How does a small binder hold on to a surface where oily patches sit among charged side chains? Our target, a TerB family tellurite resistance protein from Sphingobacteriaceae, poses this problem. Its helices offer isoleucine, leucine and tryptophan to rest against, but beside them lie carboxylates and arginines, which are costly to take out of water without a partner.

Here is the target: MLKRDSLTAQMQQLSHTLAKVKRLIIEDHEPKALEEVIYTLEHYYGTSQKALVAISTDVFMDQIREQAYKAEELNMLAAFLDELAGLNDDEETRKNLWAKVIALYDFIEEEFQTLSFDHIARRNILVRALGME

And here is the starting nanobody: QLQLVESGGGLVQAGGSMRLSCAASGTISHLTVGWHRQAPGKQRELVAKIFGTSTDYDDSVKGRFTISRDNTKNTVYLQMNSLKVEDTAVYYCAAERYSAGYREYWGQGTQVTVSS

Structure prediction before any mutation:
Amino acid sequence: MLKRDSLTAQMQQLSHTLAKVKRLIIEDHEPKALEEVIYTLEHYYGTSQKALVAISTDVFMDQIREQAYKAEELNMLAAFLDELAGLNDDEETRKNLWAKVIALYDFIEEEFQTLSFDHIARRNILVRALGME
Amino acid sequence: QLQLVESGGGLVQAGGSMRLSCAASGTISHLTVGWHRQAPGKQRELVAKIFGTSTDYDDSVKGRFTISRDNTKNTVYLQMNSLKVEDTAVYYCAAERYSAGYREYWGQGTQVTVSS
Repeated sequence: MLKRDSLTAQMQQLSHTLAKVKRLIIEDHEPKALEEVIYTLEHYYGTSQKALVAISTDVFMDQIREQAYKAEELNMLAAFLDELAGLNDDEETRKNLWAKVIALYDFIEEEFQTLSFDHIARRNILVRALGME
Repeated sequence: QLQLVESGGGLVQAGGSMRLSCAASGTISHLTVGWHRQAPGKQRELVAKIFGTSTDYDDSVKGRFTISRDNTKNTVYLQMNSLKVEDTAVYYCAAERYSAGYREYWGQGTQVTVSS
């Protein structure tokens, strides 16, 4: 059991889980990848796909602003939401989740005064996929 | 490496029908799959795409072409009806994976020639 005062260990575990998810997807084991994503969102972040798609991006970001997440926690949340979206076969659900990923990238950049080339590159792909200019 | 192989192209008279197939070497259920075409001297253009049950078509083929998929066969089809000489092109199957990083996969193309 990880304690809250071991944030570094928790982020390392989430990073390991994310790498596992990406490997499972590449190896055509998408149902197992989805199970890992769902467990992580429920266990660490206390949310689900149903809960996420039920609210607008603005409401989602209000909830994020009320939480005291560190930048690393938000980076990992964005990564897991992105994989959740990519594993969906419903276009409206995928777009809903991608809008939240983009919003998280923007919030992380503004709130923590940081730039991430990975976030910039991914944001451009997602904006194009959403049909945004 | 996911591989895409097109089949079903050939010569057809104007007004005729033809079905193209795109067989994938792996699971396509979470991919966006589309057909593109390139006519002589023109840029490659998207013709139709499918993701899950959501489909989208270029205006020039709406009502004449239908894209569909069979996930149990890892295959995407393009049914082309009421073919016109202007539909003559090399048709390419392409897939986009957005999960675990962005990746594009392209087939080698199949020639469709519509004669008057």

Every structure and effect we discuss comes from a computer model of the interface, and none is measured. Numbering runs sequentially along each chain, without an antibody scheme.

At the start, the binder's CDR1 places H30 against target E30 and L87, and T32 by target R94. In CDR2, F51 covers target D89, D90, E91 and R94, while S54 hydrogen-bonds to target E91. CDR3 meets the helices through Y98, S99, A100 and Y102. Mutations are always in the binder, and we compare each mutant with the baseline, the best design so far.

## G26R, F51K, Y98H and A100L

We begin with G26R, F51K, Y98H and A100L, which together are strongly disfavored by the calculation. The mutant has no reliable modelled position, so we reason from the old contacts. Lysine replaces CDR2's phenyl ring, and the smaller, more polar histidine replaces a tyrosine that lies against target W98, I125 and A129. Lost aromatic packing is a plausible cause, though we cannot single out one mutation.

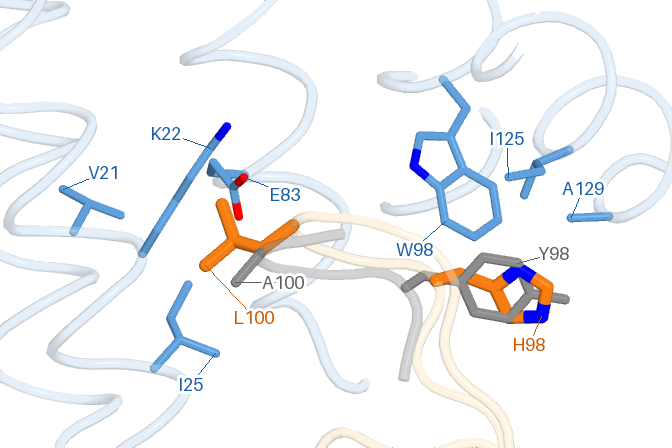
A100L and Y98H are overlaid on the baseline pose near target K22, I25, W98 and I125, with old side chains gray, new ones orange and target residues blue. Here and below, any dashes link polar atoms that lie close in one sampled model; the text follows the consensus of the predictions, so the two can differ.

## F51I, Y98F, S99R and Y102F

The mutant carrying F51I, Y98F, S99R and Y102F is predicted to bind far worse. Three of these mutations keep a hydrophobic side chain, but S99R puts a long cation where a small serine fits against target I25 and G86. Crowding there may contribute, although the complex is too uncertain to tell.

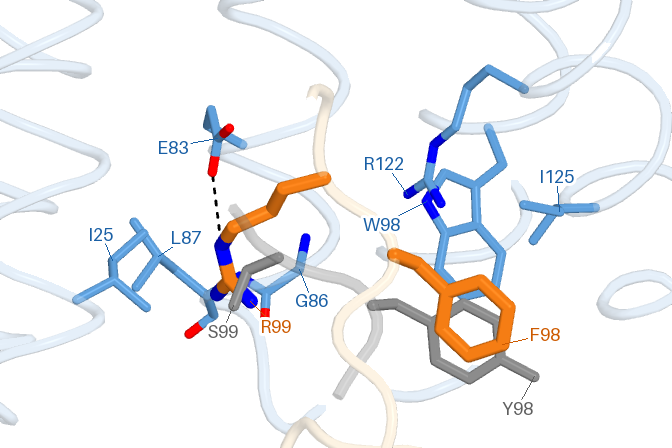
Y98F and S99R appear with target I25, G86, W98 and I125.

## G26A, T27R, G52A and G101Y

Combining G26A, T27R, G52A and G101Y is expected to reduce affinity sharply. The original residues only graze the target: G26 at D28, T27 at D28 and E30, G52 at D89, and G101 at E83 and R122. No dependable complex emerges. Since glycine allows turns that other residues resist, replacing three of them may distort the loops.

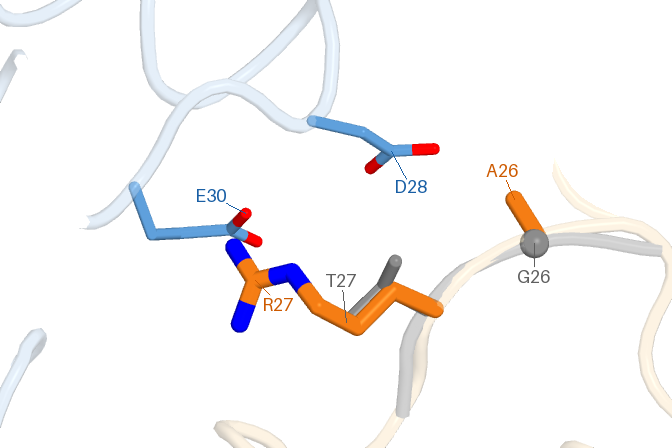
T27R and G26A are laid onto the baseline pose beside target D28 and E30.

## S99N, A100Y, G101H and Y102Q

Rewriting CDR3 with S99N, A100Y, G101H and Y102Q is computed to be highly unfavorable. In the baseline, binder A100 nestles against target K22 and I25, and its backbone hydrogen-bonds to target E83. Three consecutive small residues now grow, perhaps preventing that close approach, and the model cannot place the mutant with confidence.

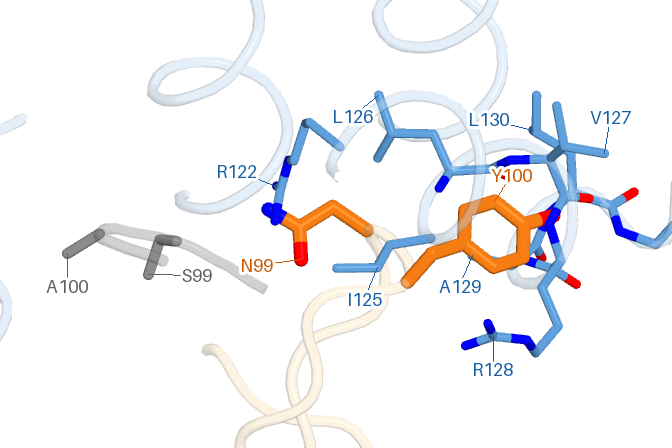
A100Y and S99N are superimposed on the baseline pose, with target R122, I125, R128 and A129 among the residues drawn.

## T32D

Now take a single CDR1 mutation, T32D, which is disfavored by the calculation. Threonine's hydrogen bond to target R94 becomes a salt bridge. But binder H30 loses both its packing and its hydrogen bond with target L87, and binder S54 loses its hydrogen bond to target E91. In this setting, the charge pair seems to cost more than it returns.

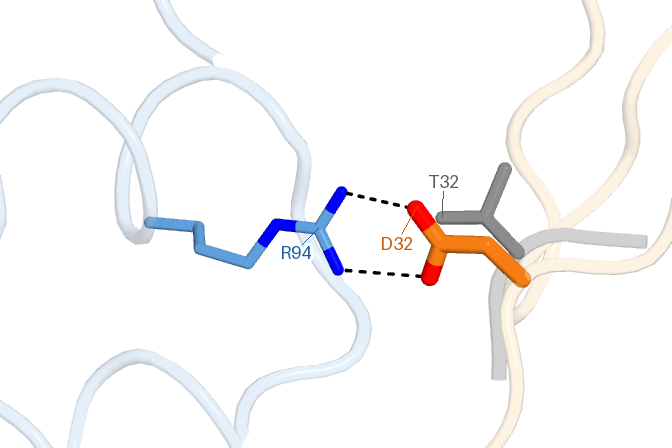
T32D is shown with target R94.

## Y102M

With Y102M alone, the nanobody is predicted to bind much worse. This CDR3 tyrosine rests on target I125, and the methionine mutant has no trustworthy placement. Methionine is hydrophobic too, so the position may depend on the shape or rigidity of a ring.

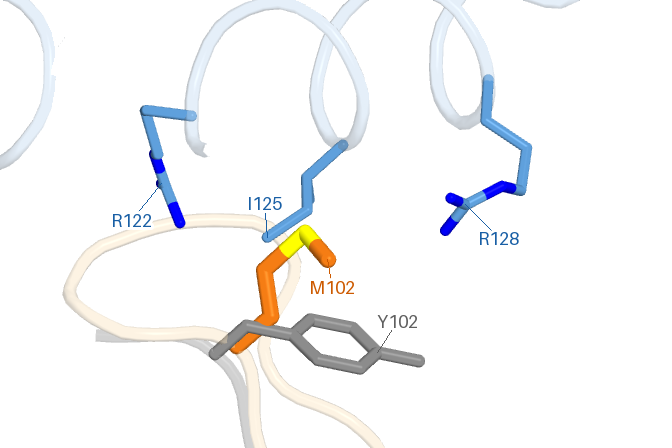
Y102M is overlaid on the baseline pose near target R122, I125 and R128.

## S99A

S99A, in CDR3, is expected to enhance affinity greatly. Alanine keeps serine's contacts with target I25 and G86 and adds L87. Meanwhile, binder H30 trades its hydrogen bond to the target's L87 backbone for one to target E30. Removing a hydroxyl between nonpolar side chains may help in this setting, but the benefit could also depend on that adjustment in CDR1. We carry S99A forward as the baseline.

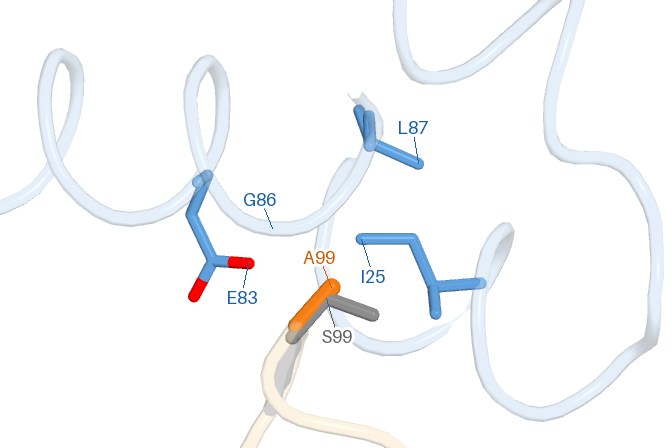
S99A sits among target I25, E83, G86 and L87.

## H30R, L31M, T32D and R103Y

Next come H30R, L31M, T32D and R103Y, a set computed to be very unfavorable. Binder L31 and R103 have no steady contact to lose, whereas H30 engages target E30 and L87, and T32 engages target R94. Putting charges at both contacting positions may unsettle CDR1, but we have no reliable structure to check.

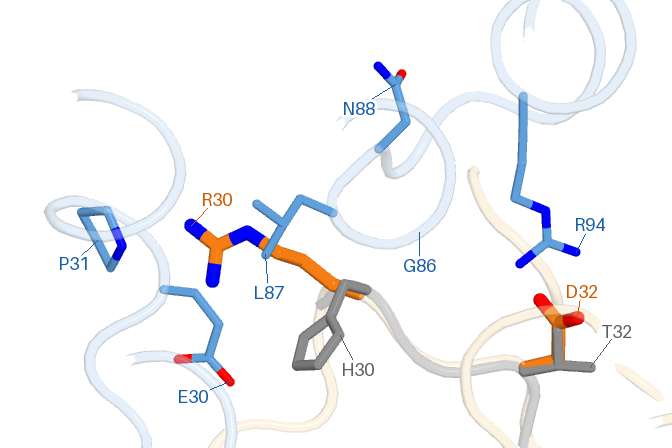
H30R and T32D are laid onto the baseline pose near target E30, L87 and R94.

## S29R, H30G, F51Y and T53S

S29R, H30G, F51Y and T53S together are strongly disfavored by the calculation. Glycine removes the side chain that meets target E30 and L87, and tyrosine adds a hydroxyl to the ring covering target D89 through E91. Either could matter, as could the bulky new arginine; the mutant's position remains unresolved.

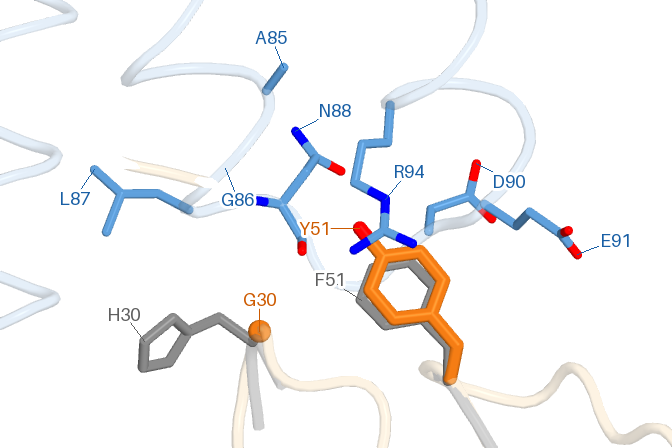
F51Y and H30G are superimposed on the baseline pose by target L87, D90, E91 and R94.

## I28L, H30G, L31I and T32D

A mutant with I28L, H30G, L31I and T32D is predicted to bind far worse. Binder positions 28 and 31 still make no steady contact. The new G30 backbone hydrogen-bonds to target D89, and D32 pairs with target R94. However, the histidine's contacts vanish, as do binder T27's backbone bond to target D28 and the packing of binder F51 and A99 against target D90 and L87, respectively. The new polar links apparently cannot repay these losses.

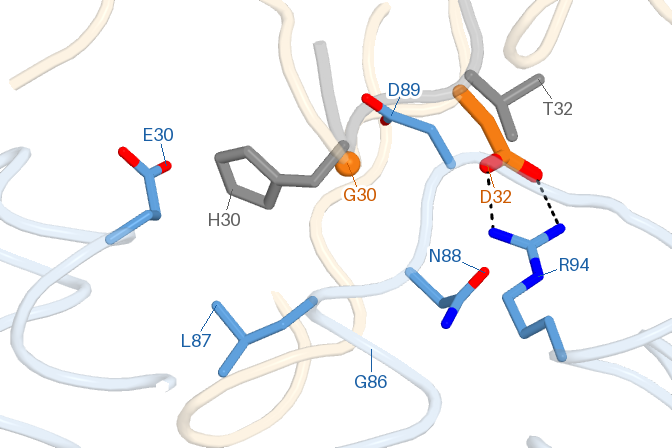
H30G and T32D appear with target E30, L87, D89 and R94.

## T32D with A99 in place

T32D by itself, on the S99A baseline, is expected to reduce affinity greatly. Aspartate could in principle replace threonine's hydrogen bond to target R94 with a salt bridge, yet the model finds no convincing complex. The contacts leave the size of this effect unexplained.

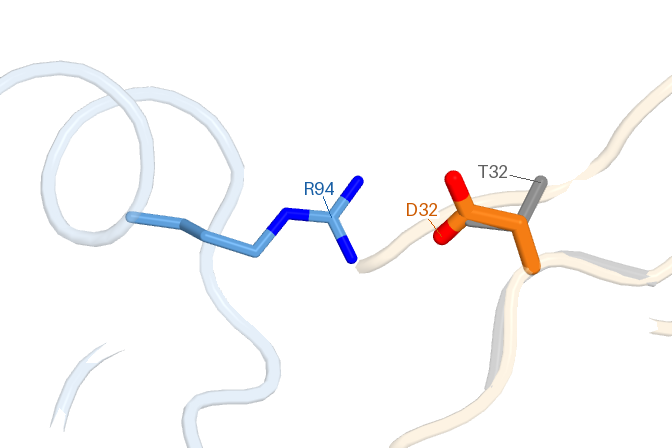
T32D is overlaid on the baseline pose beside target R94.

## T32E

What about a longer acid? T32E is computed to be strongly unfavorable as well. Glutamate offers an extra methylene of reach toward target R94, threonine's partner, but again no secure placement results. On this baseline, neither acid substitutes for the small neutral residue.

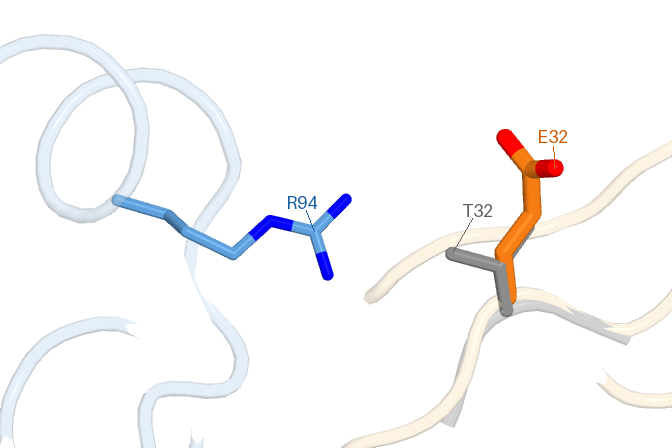
T32E is laid onto the baseline pose next to target R94.

## H30T, L31V, A99S and R103H

The combination H30T, L31V, A99S and R103H is favored by the calculation. Binder T30 does what histidine did, hydrogen-bonding to target E30 and lying against E30 and L87. Restoring S99 gives up that position's contact with target L87, while V31 and H103 have no steady target partners. Binder G101 gains a backbone hydrogen bond to target R122. The loops may settle better, but the credit belongs to the set, and all four mutations enter the baseline.

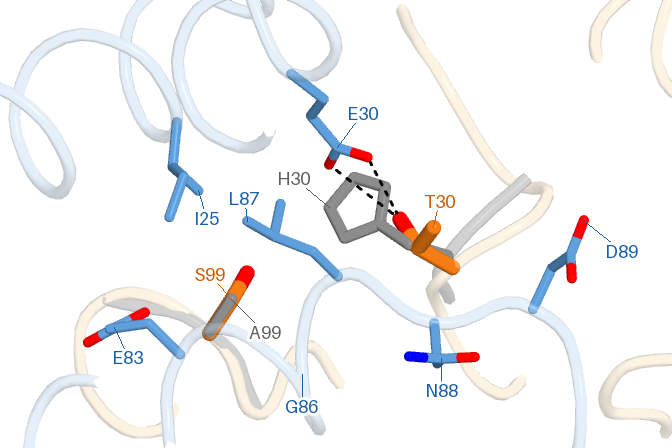
H30T and A99S are shown with target I25, E30, G86 and L87.

## T30R, V31L, F51Y and T53S

With T30R, V31L, F51Y and T53S, the nanobody is predicted to bind much worse. Arginine forms salt bridges with target E30 and D89, but threonine's packing against target E30 and L87 is gone, and binder T27 no longer rests on target E30. Y51 keeps none of phenylalanine's steady contacts, and positions 31 and 53 have none before or after. Lost packing plausibly outweighs the added attraction.

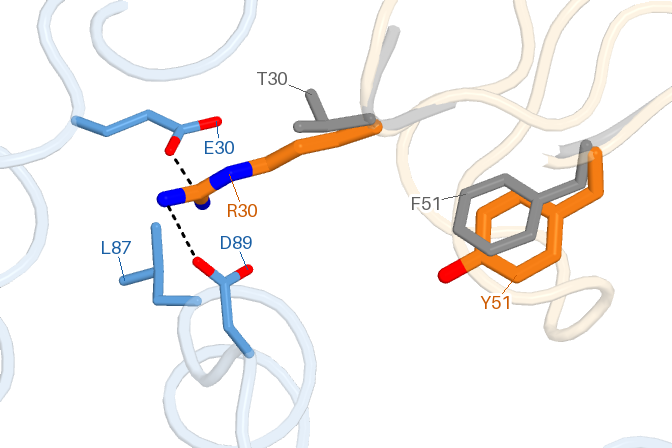
T30R and F51Y appear near target E30, L87 and D89, with the old binder laid onto the new pose.

## F51E, S54R, Y98E and G101Y

The set F51E, S54R, Y98E and G101Y is computed to be highly unfavorable, and it yields no reliable complex. One glutamate replaces the ring covering the target's acidic D89, D90 and E91, where repulsion is likely. The other replaces the ring on nonpolar target W98, I125 and A129. Bulky residues also take over from binder S54 and G101, the hydrogen-bond partners of target E91 and R122. Any of these could contribute.

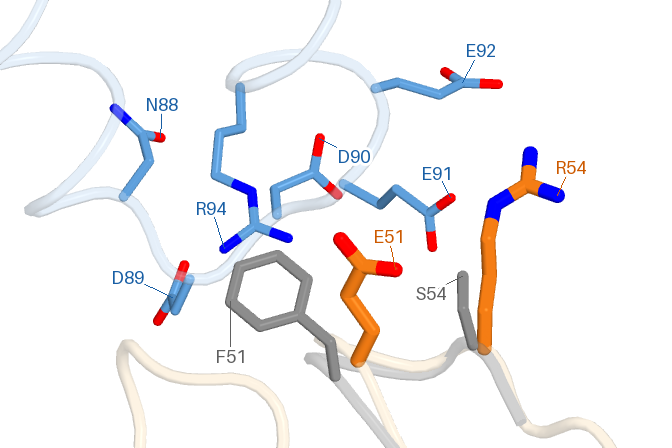
F51E and S54R are overlaid on the baseline pose near target D89, D90, E91 and R94.

## T32D with T30, V31 and H103 in place

We return to T32D, and on this baseline it is expected to enhance affinity. Here threonine only brushes target R94, whereas aspartate makes a salt bridge without the losses elsewhere that we saw in the starting design. Those two backgrounds differ only at binder positions 30, 31 and 103, so one or more of these probably lets the loop accommodate the acid. D32 joins the baseline.

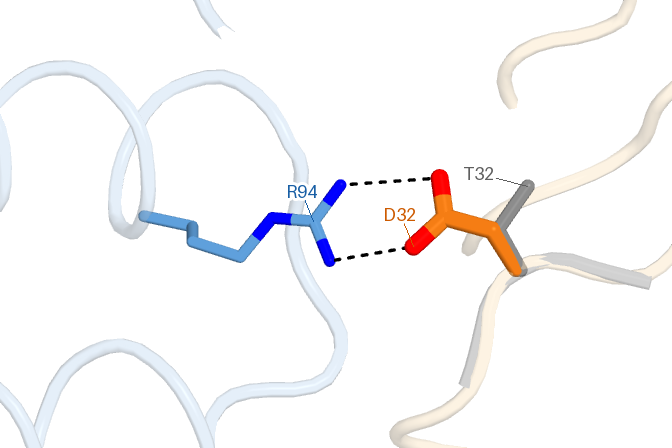
T32D appears beside target R94.

## T30R

T30R on its own is strongly disfavored by the calculation. Where threonine hydrogen-bonds to target E30, arginine makes salt bridges with target E30 and D89, and it also bonds to the target's L87 backbone. Binder A100 gains a contact with target I26. Yet binder T27 loses a hydrogen bond to target D28, binder F51 comes away from target D90, and binder R97 comes away from target I25. Making room for the long side chain may disturb all three loops, at a cost its own contacts cannot cover.

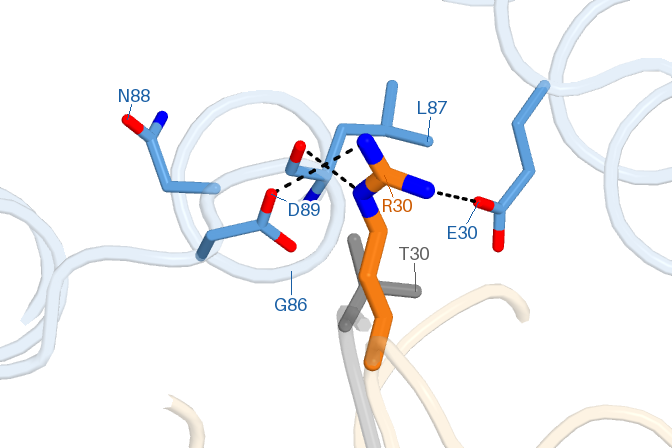
T30R is shown with target E30, L87 and D89.

## S99A with T30, V31, D32 and H103 in place

Applied to the present baseline, S99A gives a mutant predicted to bind far worse. Serine lies against target I25 and G86, just as it does at the start, but with alanine the model now settles on no dependable complex. The contacts do not explain the reversal. The earlier benefit may have needed binder H30, whose hydrogen bond shifted with that mutation. We keep S99.

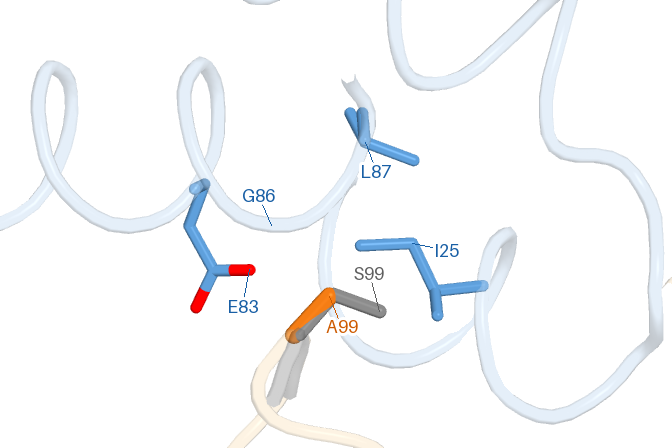
S99A appears with target I25, E83, G86 and L87.

## What this target wants

The best design of the series differs from the start by H30T, L31V, T32D and R103H. It is predicted to bind far better than the starting nanobody, and its interface is modelled with confidence.

Here is its sequence: QLQLVESGGGLVQAGGSMRLSCAASGTISTVDVGWHRQAPGKQRELVAKIFGTSTDYDDSVKGRFTISRDNTKNTVYLQMNSLKVEDTAVYYCAAERYSAGYHEYWGQGTQVTVSS

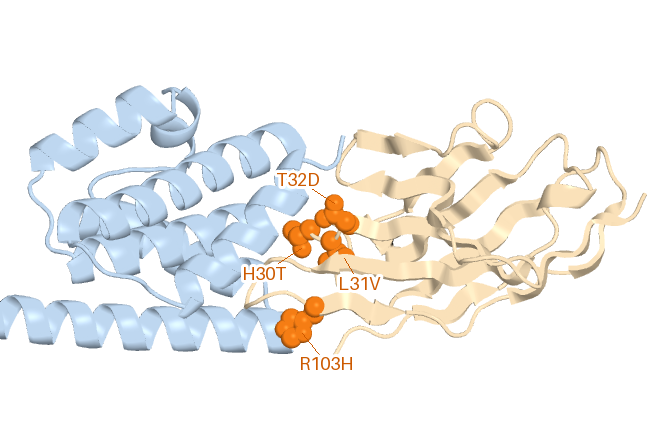
The whole final complex has the target in pale blue and the binder in pale orange, with side chains that differ from the start as orange spheres.

The predictions favor aromatic rings on two parts of this surface. Binder F51 covers target D89 through E91 and R94, while binder Y98 lies on target W98, I125 and A129, with binder Y102 also on I125. Every mutant that replaces one of these rings is disfavored, although only Y102 is tested alone. Between the tyrosines, the calculation prefers small residues: S99 fits against target I25 and G86, and the backbones of A100 and G101 bond to target E83 and R122.

In CDR1, the favored arrangement has T27 bonding to target D28, a compact threonine at position 30 meeting target E30 and L87, and an aspartate at 32 paired with target R94. In CDR2, S54 supplies a small hydroxyl for target E91. Some of these preferences depend on the rest of the binder: D32 is favored only with T30, V31 and H103 present, and alanine at 99 only in the starting background.

Finally, the predictions argue against arginine at binder position 30, despite the acids nearby, and against methionine at 102. With less certainty, since these mutations come in groups, they also argue against glycine at 30, charges in place of the rings, and bulk at 99 through 101. They favor a new salt bridge here only when the surrounding packing and hydrogen bonds survive it.